The binder covered a largely helical surface of YajD, a putative HNH nuclease from Bacillus. Lysines and arginines lined much of this surface, alongside a hydrophobic patch of isoleucine and tyrosine and a few acidic residues.

Target sequence: MQPLTIPEIIKLYEQDKIIKFYKHPYWRKRIRMLALERDNSECQECKRKGKYSKGRNVHHIKELRDRPDLAYILSNLETLCIQCHNKEHGKEKNIVKKRCTIVDEERW

Starting minibinder, 63 residues: SEDALLDRFEPLLDTVSDDEHEAIDRAARREGYESPYNYFQYLYVQNGGDADAAKAQIRAVLQ

Modelled complex:
């Protein structure tokens, strides 16, 4: 299976379709799995704190948008649980809690 | 449980249309998430595994 090239990754960002990188078989079935195996499917942030949490996200340490050349480099990948990943990004945007309640309130 | 919900998330992504993928990517960027995969996954879990609710929340972000 063929990885996405750097120009292809950049084009996905330009088209607002970068989720296709994460769905691509080279990422989903090969690179993500290698990173999970390296990390024993454990959240590395929780492990550093002496806790266990199942790792579900393979995170780019240097952002994919800034360094598409490091997209598949295992040393640029780290396994995190959903909560640790969202704490680092979701806290900068406090809007998420408000948006969740707005959708439910509009139904009722 | 969260693990049971997350086990269903990967096949769920295969059912998402191209227009929905674009919306997820744009909403994630607006909300400051690097990864639209992680953004949609987080909303999916926060909505108790209700993908339609997560998608509705995404559409609301873009309005």

All structures and effects on binding described here were computed, and none was measured in an experiment.

In the starting model, the binder's first helix faced target K23, R28, R56 and I82, and its second ran along the target from D16 to K23. The following loop and third helix reached target I18, I19, Y22, N57 and H85, among others. Each variant carried one substitution in the parent sequence, meaning the best design up to that point, and was compared with it.

The substitution E22R, in the binder's second helix, was predicted to leave binding about the same. Glutamate had sat near the like charge of target D16. Arginine formed a hydrogen bond to the backbone of target Q15 but lay near target K17, so it may simply have exchanged one repulsion for another. The parent sequence kept E22.

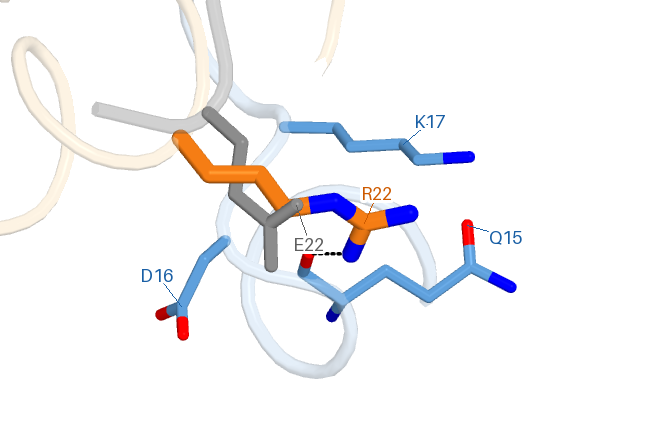
E22R is shown beside target Q15, D16 and K17, with the old side chain in gray, the new one in orange and the target's residues in blue. Here and below, any dashes link polar atoms that lie close in one sampled model; some don't hold up in repeat predictions, and the text doesn't count them.

N38S, in the third helix, was predicted to strengthen binding. Asparagine had rested against target N57 and H85 and hydrogen-bonded to the histidine. Serine retained the interactions with H85 and no longer touched N57, suggesting that a smaller polar group fitted more comfortably. Salt bridges also appeared from binder E2 to target R56 and from binder D3 to target K54, while binder D7 lost its bridge to R56. S38 was carried forward.

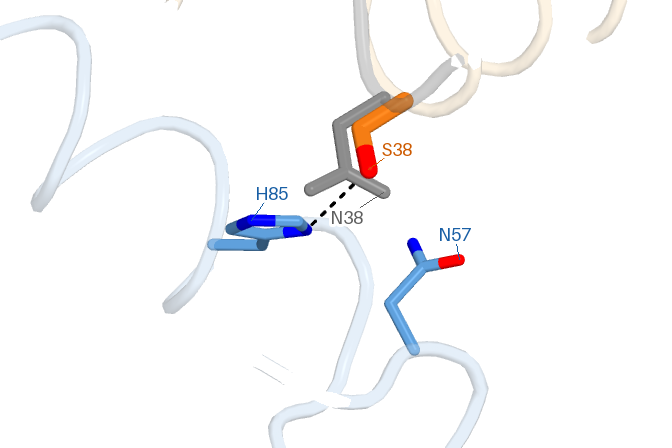
N38S is shown with target N57 and H85.

At the same position, S38D was predicted to weaken binding. Aspartate kept a hydrogen bond to target H85 and restored contact with target N57, but the binder shifted, and its Q41 lost a hydrogen bond to N57. The larger, charged side chain may have been hard to accommodate without disturbing its neighbors. Serine stayed.

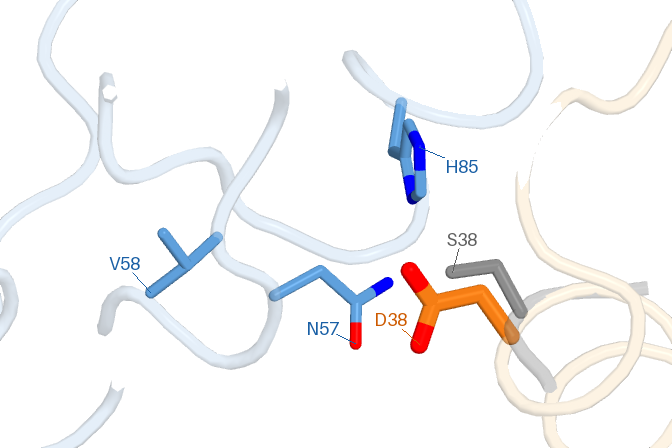
S38D is shown with target N57, V58 and H85.

The variant R29Q, in the second helix, was predicted to strengthen binding. Arginine had placed its positive charge near target R65, whereas neutral glutamine made a hydrogen bond to target D16. Trading a repulsion for a polar contact was the likely benefit, since the other contacts were unchanged. The parent sequence now carried R29Q/N38S.

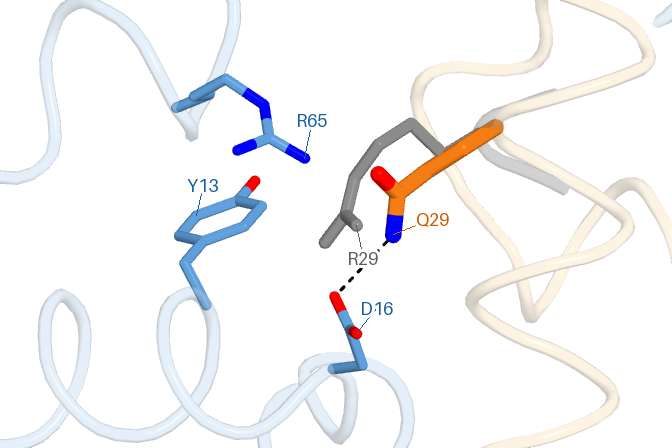
R29Q is shown among target Y13, D16 and R65.

D14W, in the first helix, was predicted to weaken binding greatly. Tryptophan lay against target K23 and R28 but could not reproduce the salt bridge from aspartate to R28. Binder D18 also lost its bridges to target K17 and K20. The added packing apparently did not repay the loss of these charge pairs, and D14 was retained.

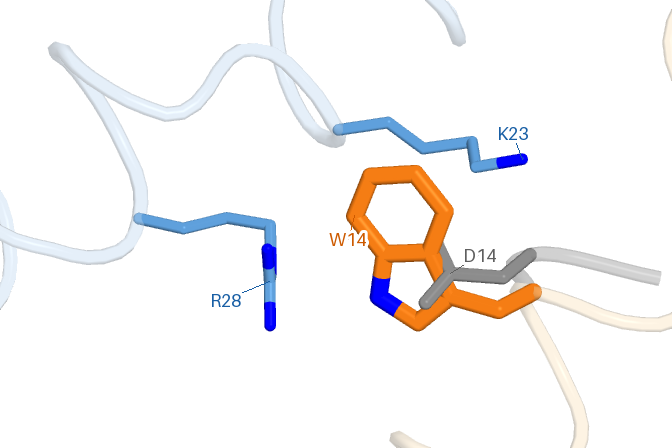
D14W is shown beside target K23 and R28.

Tried again with Q29 in place, S38D was predicted to weaken binding sharply. In this parent sequence serine simply touched target H85, and aspartate added a hydrogen bond to it. Farther away, binder L13 lost its packing against target K23, and binder D18 its salt bridges to target K17 and K20. A local hydrogen bond could thus accompany a poorer interface overall, and the variant was set aside.

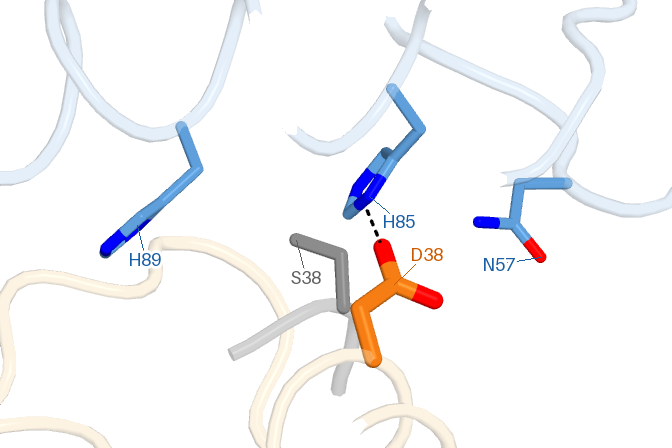
S38D is shown with target N57, H85 and H89.

S35N, in the loop before the third helix, made little difference to predicted binding. Asparagine sat against target Y22 as serine had, so a modestly larger polar residue seemed acceptable. In the first helix, binder D7 gained salt bridges to target K54 and R56 as binder D3 and E2 gave up theirs to those respective residues. The parent sequence kept S35.

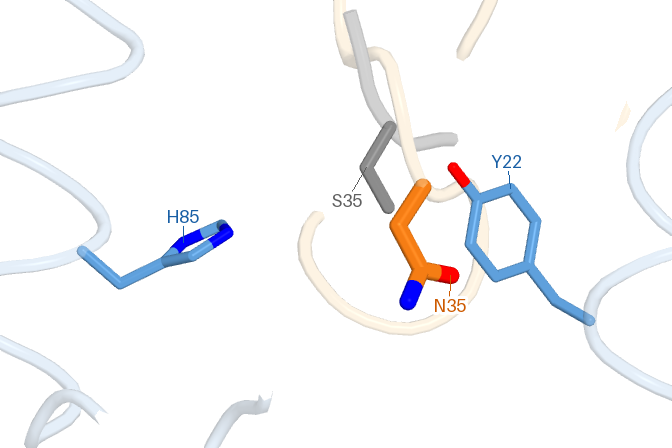
S35N is shown next to target Y22 and H85.

With E2S, near the start of the first helix, predicted binding was essentially unchanged. Glutamate had packed against target R56 and formed a salt bridge with it, while serine made no lasting contact. New bridges from binder D7 to target R56 and from binder E10 to target R32 suggested that other acidic residues on the helix could compensate. The substitution was not adopted.

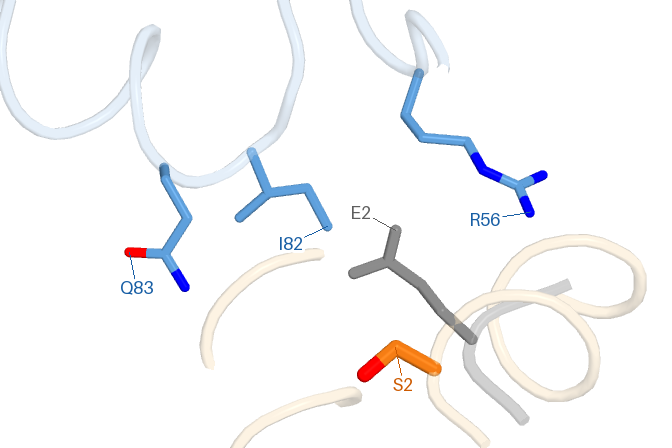
E2S is shown with target R56, I82 and Q83.

L62I, in the fourth helix, was predicted to weaken binding. Neither side chain made a steady contact with the target, so direct contacts did not explain the result, although some distant salt bridges rearranged. Isoleucine branches close to the backbone and generally suits helices less well than leucine, which may have affected the binder's own fold. L62 remained.

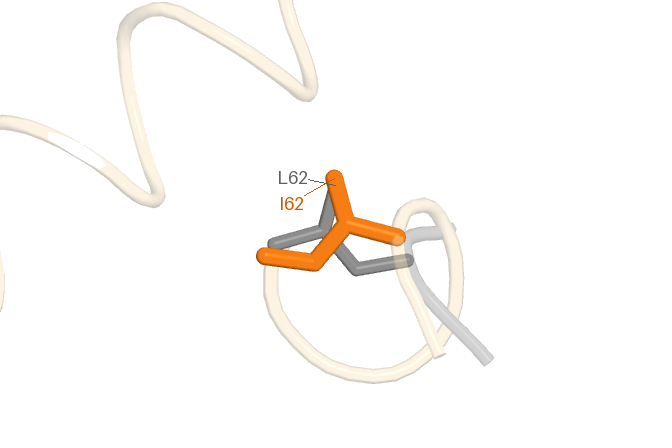
L62I is shown with no target residue near enough to be drawn.

The substitution D19E, in the second helix, was predicted to weaken binding. It preserved the charge and lengthened the side chain, and neither residue engaged the target consistently. Nearby, target K17 switched its salt bridge from binder D18 to binder E22 and lost its packing with binder D25. These mixed changes offered no clear cause, and the parent sequence kept D19.

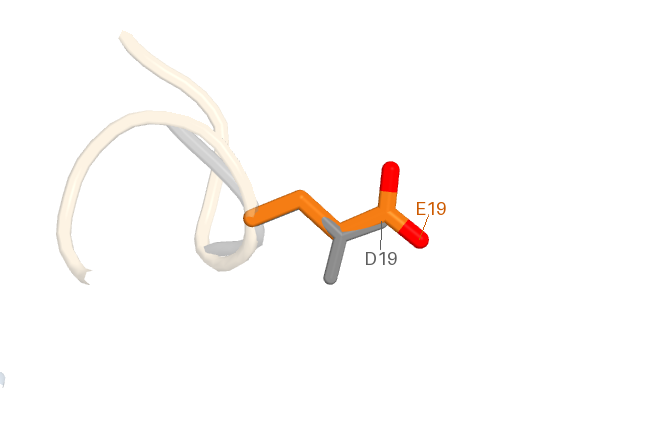
D19E is shown without target residues, as none lay close enough.

E34W, in the loop, was predicted to weaken binding severely. Glutamate had hydrogen-bonded to target Y13 and lain against target E63 and H89, despite sharing a negative charge with E63. With tryptophan, the binder could no longer be placed reliably on the target, so no new contacts could be trusted. The bulky ring may have been a poor fit for this polar site. E34 was kept.

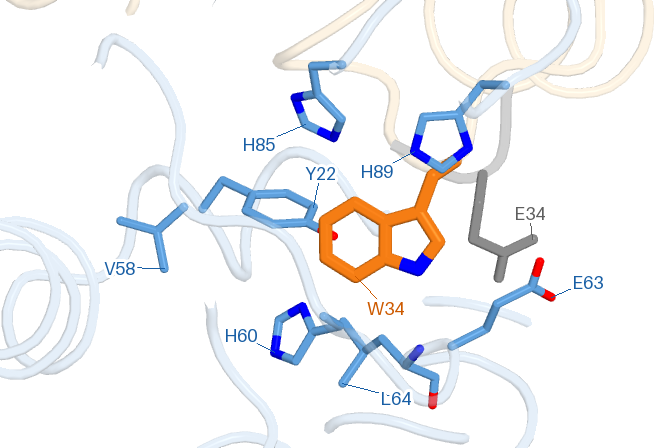
E34W is shown with the variant laid onto the earlier design's pose, among target Y22, V58, H60, E63, L64, H85 and H89.

In the first helix, L6D was predicted to weaken binding greatly. Leucine had nestled against target I82 and R56, whose long side chain offers some nonpolar surface. The aspartate variant had no dependable bound arrangement. Although an acid might seem a natural partner for arginine, this position appeared to need hydrophobic packing, and leucine stayed.

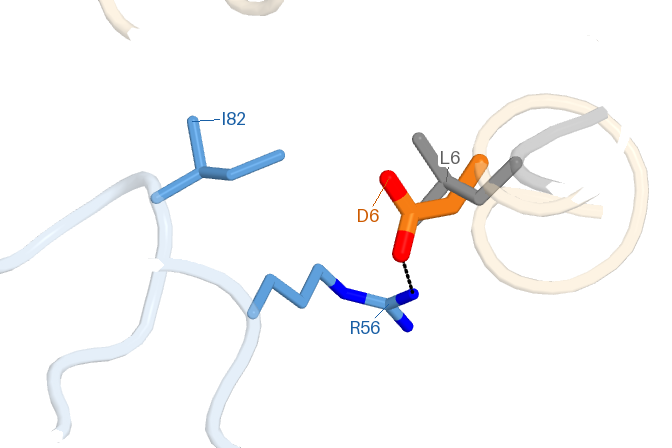
L6D is shown beside target R56 and I82.

H21E, in the second helix, was predicted to strengthen binding. Histidine had touched target I19, K20 and K23, with a hydrogen bond to K23. Glutamate preserved the contact with I19 and formed salt bridges to both lysines. Its methylene groups and terminal charge plausibly suited a site where a hydrophobic residue adjoined basic ones, outweighing the loss of a bridge from binder D18 to target K17. The parent sequence became H21E/R29Q/N38S.

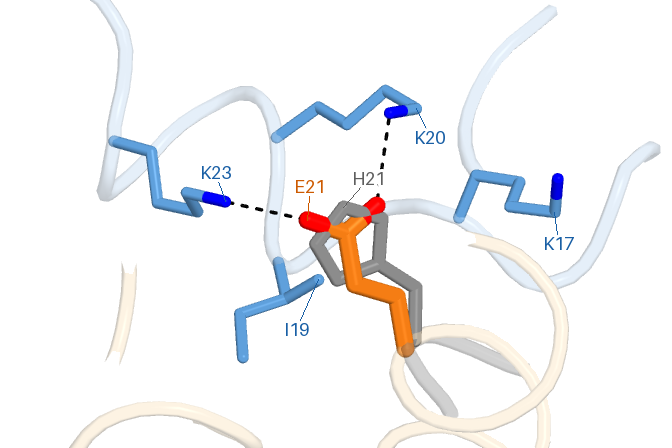
H21E is shown among target K17, I19, K20 and K23.

The variant D14F was predicted to weaken binding. Like tryptophan before it, phenylalanine leaned on target K23 and R28 at the expense of the salt bridge to R28. Binder E2 also lost its contacts with target R56 and I82. An aromatic ring again seemed a poor replacement for the charge pair, and D14 was retained.

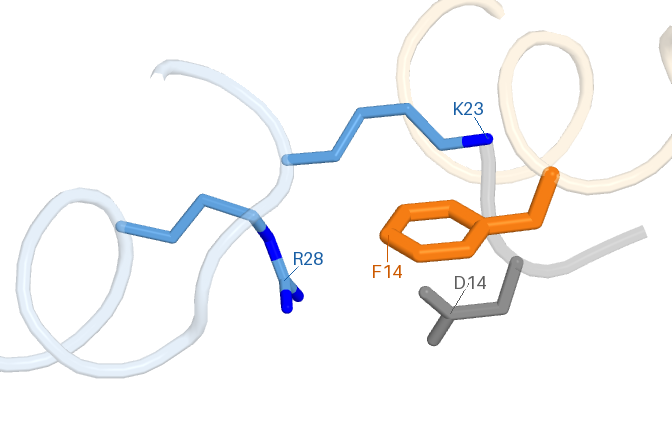
D14F is shown with target K23 and R28.

In the loop, S35F was predicted to weaken binding substantially. Serine had contacted target Y22, while phenylalanine reached both Y22 and target H85. The binder shifted, and contacts along its first helix rearranged. Since asparagine had been tolerated here, the ring was probably too large for the original fit. The variant was discarded.

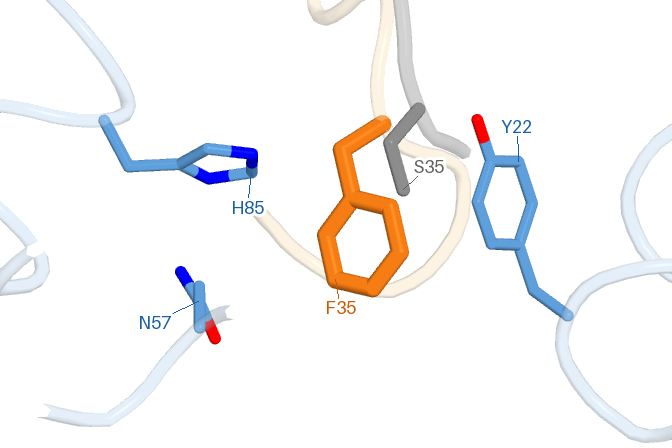
S35F is shown with target Y22, N57 and H85.

D3G, in the first helix, was predicted to have little effect on binding. Aspartate had formed salt bridges to target K54 and R56, whereas glycine only grazed R56. These bridges near the end of the binder apparently contributed little, perhaps because they were exposed to water and binder E2 still paired with R56. The parent sequence kept D3.

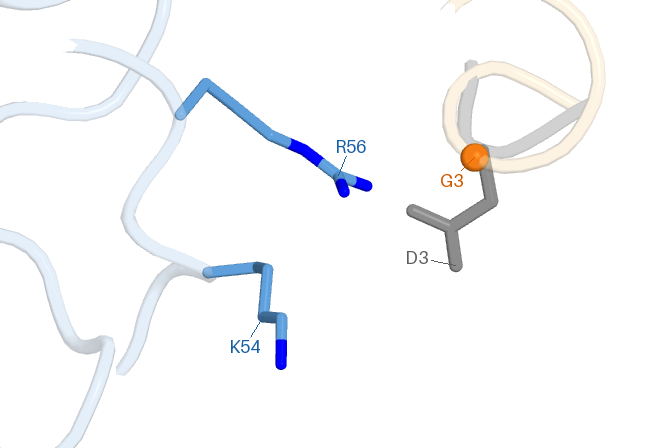
D3G is shown beside target K54 and R56.

P36L, at the start of the third helix, was predicted to weaken binding drastically. Proline had fitted against target I18 and I19, and with leucine the placement of the binder became uncertain. Hydrophobic character alone therefore seemed insufficient. The compact proline ring may have both matched this patch and fixed the backbone where the helix began, and it was retained.

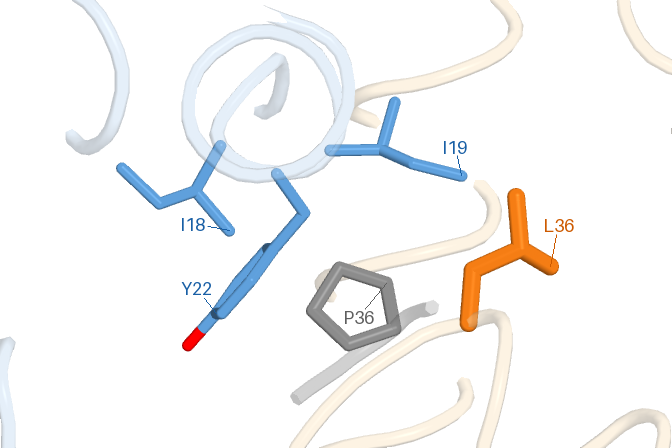
P36L is shown with the variant laid onto the earlier design's pose, next to target I18, I19 and Y22.

In the parent sequence containing E21, S38D was predicted to weaken binding greatly. Serine had touched target H85, while aspartate also hydrogen-bonded to it and reached target N57. However, binder L13 lost its backbone hydrogen bond and packing with target K23, and binder D18 its salt bridge to target K20. Aspartate had now fared poorly in three backgrounds, pointing to a mismatch of size or charge at this position. S38 stayed.

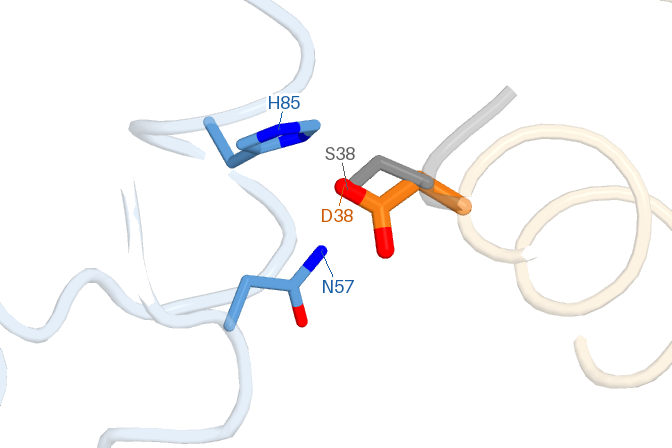
S38D is shown beside target N57 and H85.

D14H was predicted to weaken binding. Histidine gave up the salt bridge to target R28 and found no stable contact in its place. Together with the tryptophan and phenylalanine variants, this suggested that the negative charge mattered, although all three replacements were also larger than aspartate. D14 was kept.

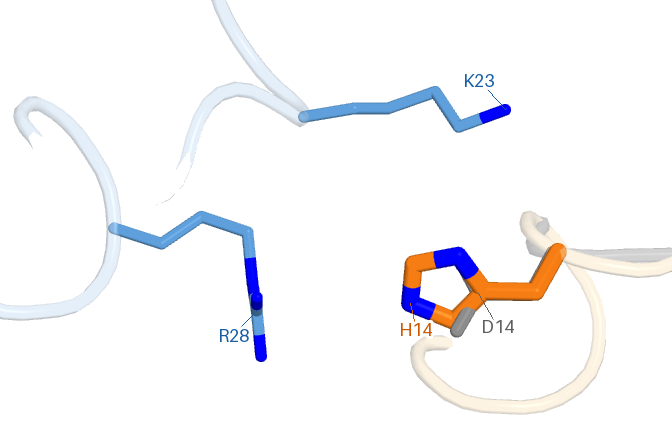
D14H is shown with the old binder laid onto the new pose, beside target K23 and R28.

The best design overall was H21E/R29Q/N38S. Its interface was modelled with confidence, and the three substitutions together were predicted to strengthen binding greatly relative to the starting minibinder.

Final sequence: SEDALLDRFEPLLDTVSDDEEEAIDRAAQREGYESPYSYFQYLYVQNGGDADAAKAQIRAVLQ

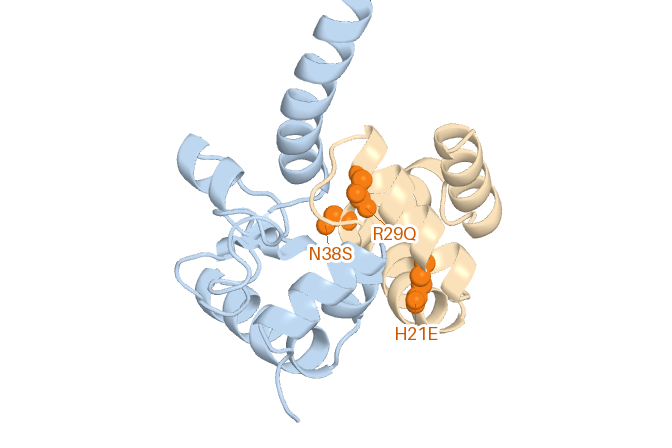
The whole final complex is shown with the target in pale blue, the binder in pale orange and the side chains of H21E/R29Q/N38S as orange spheres.

Against this surface of YajD, the predictions favored well-placed acids around a few closely fitting nonpolar contacts. The acids best supported by the variants were binder D14, facing target R28, and binder E21, facing target K20 and K23. Binder E34 was also worth keeping, although it was compared only with tryptophan, whereas binder E2 and D3 were individually dispensable. The key nonpolar contacts appeared to be binder L6 against target R56 and I82, and binder P36 against target I18 and I19. Neutral polar side chains suited three other binder positions: glutamine at 29 between target D16 and R65, serine or asparagine at 35 beside target Y22, and serine at 38 beside target H85.

The predictions argued against large rings at binder positions 14, 34 and 35, aspartate at 6 or 38, leucine at 36, and arginine at 29 near target R65. Even conservative substitutions away from the interface, at binder positions 19 and 62, carried a predicted cost. Matching each side chain's charge and size to its surroundings generally served better than adding contacts.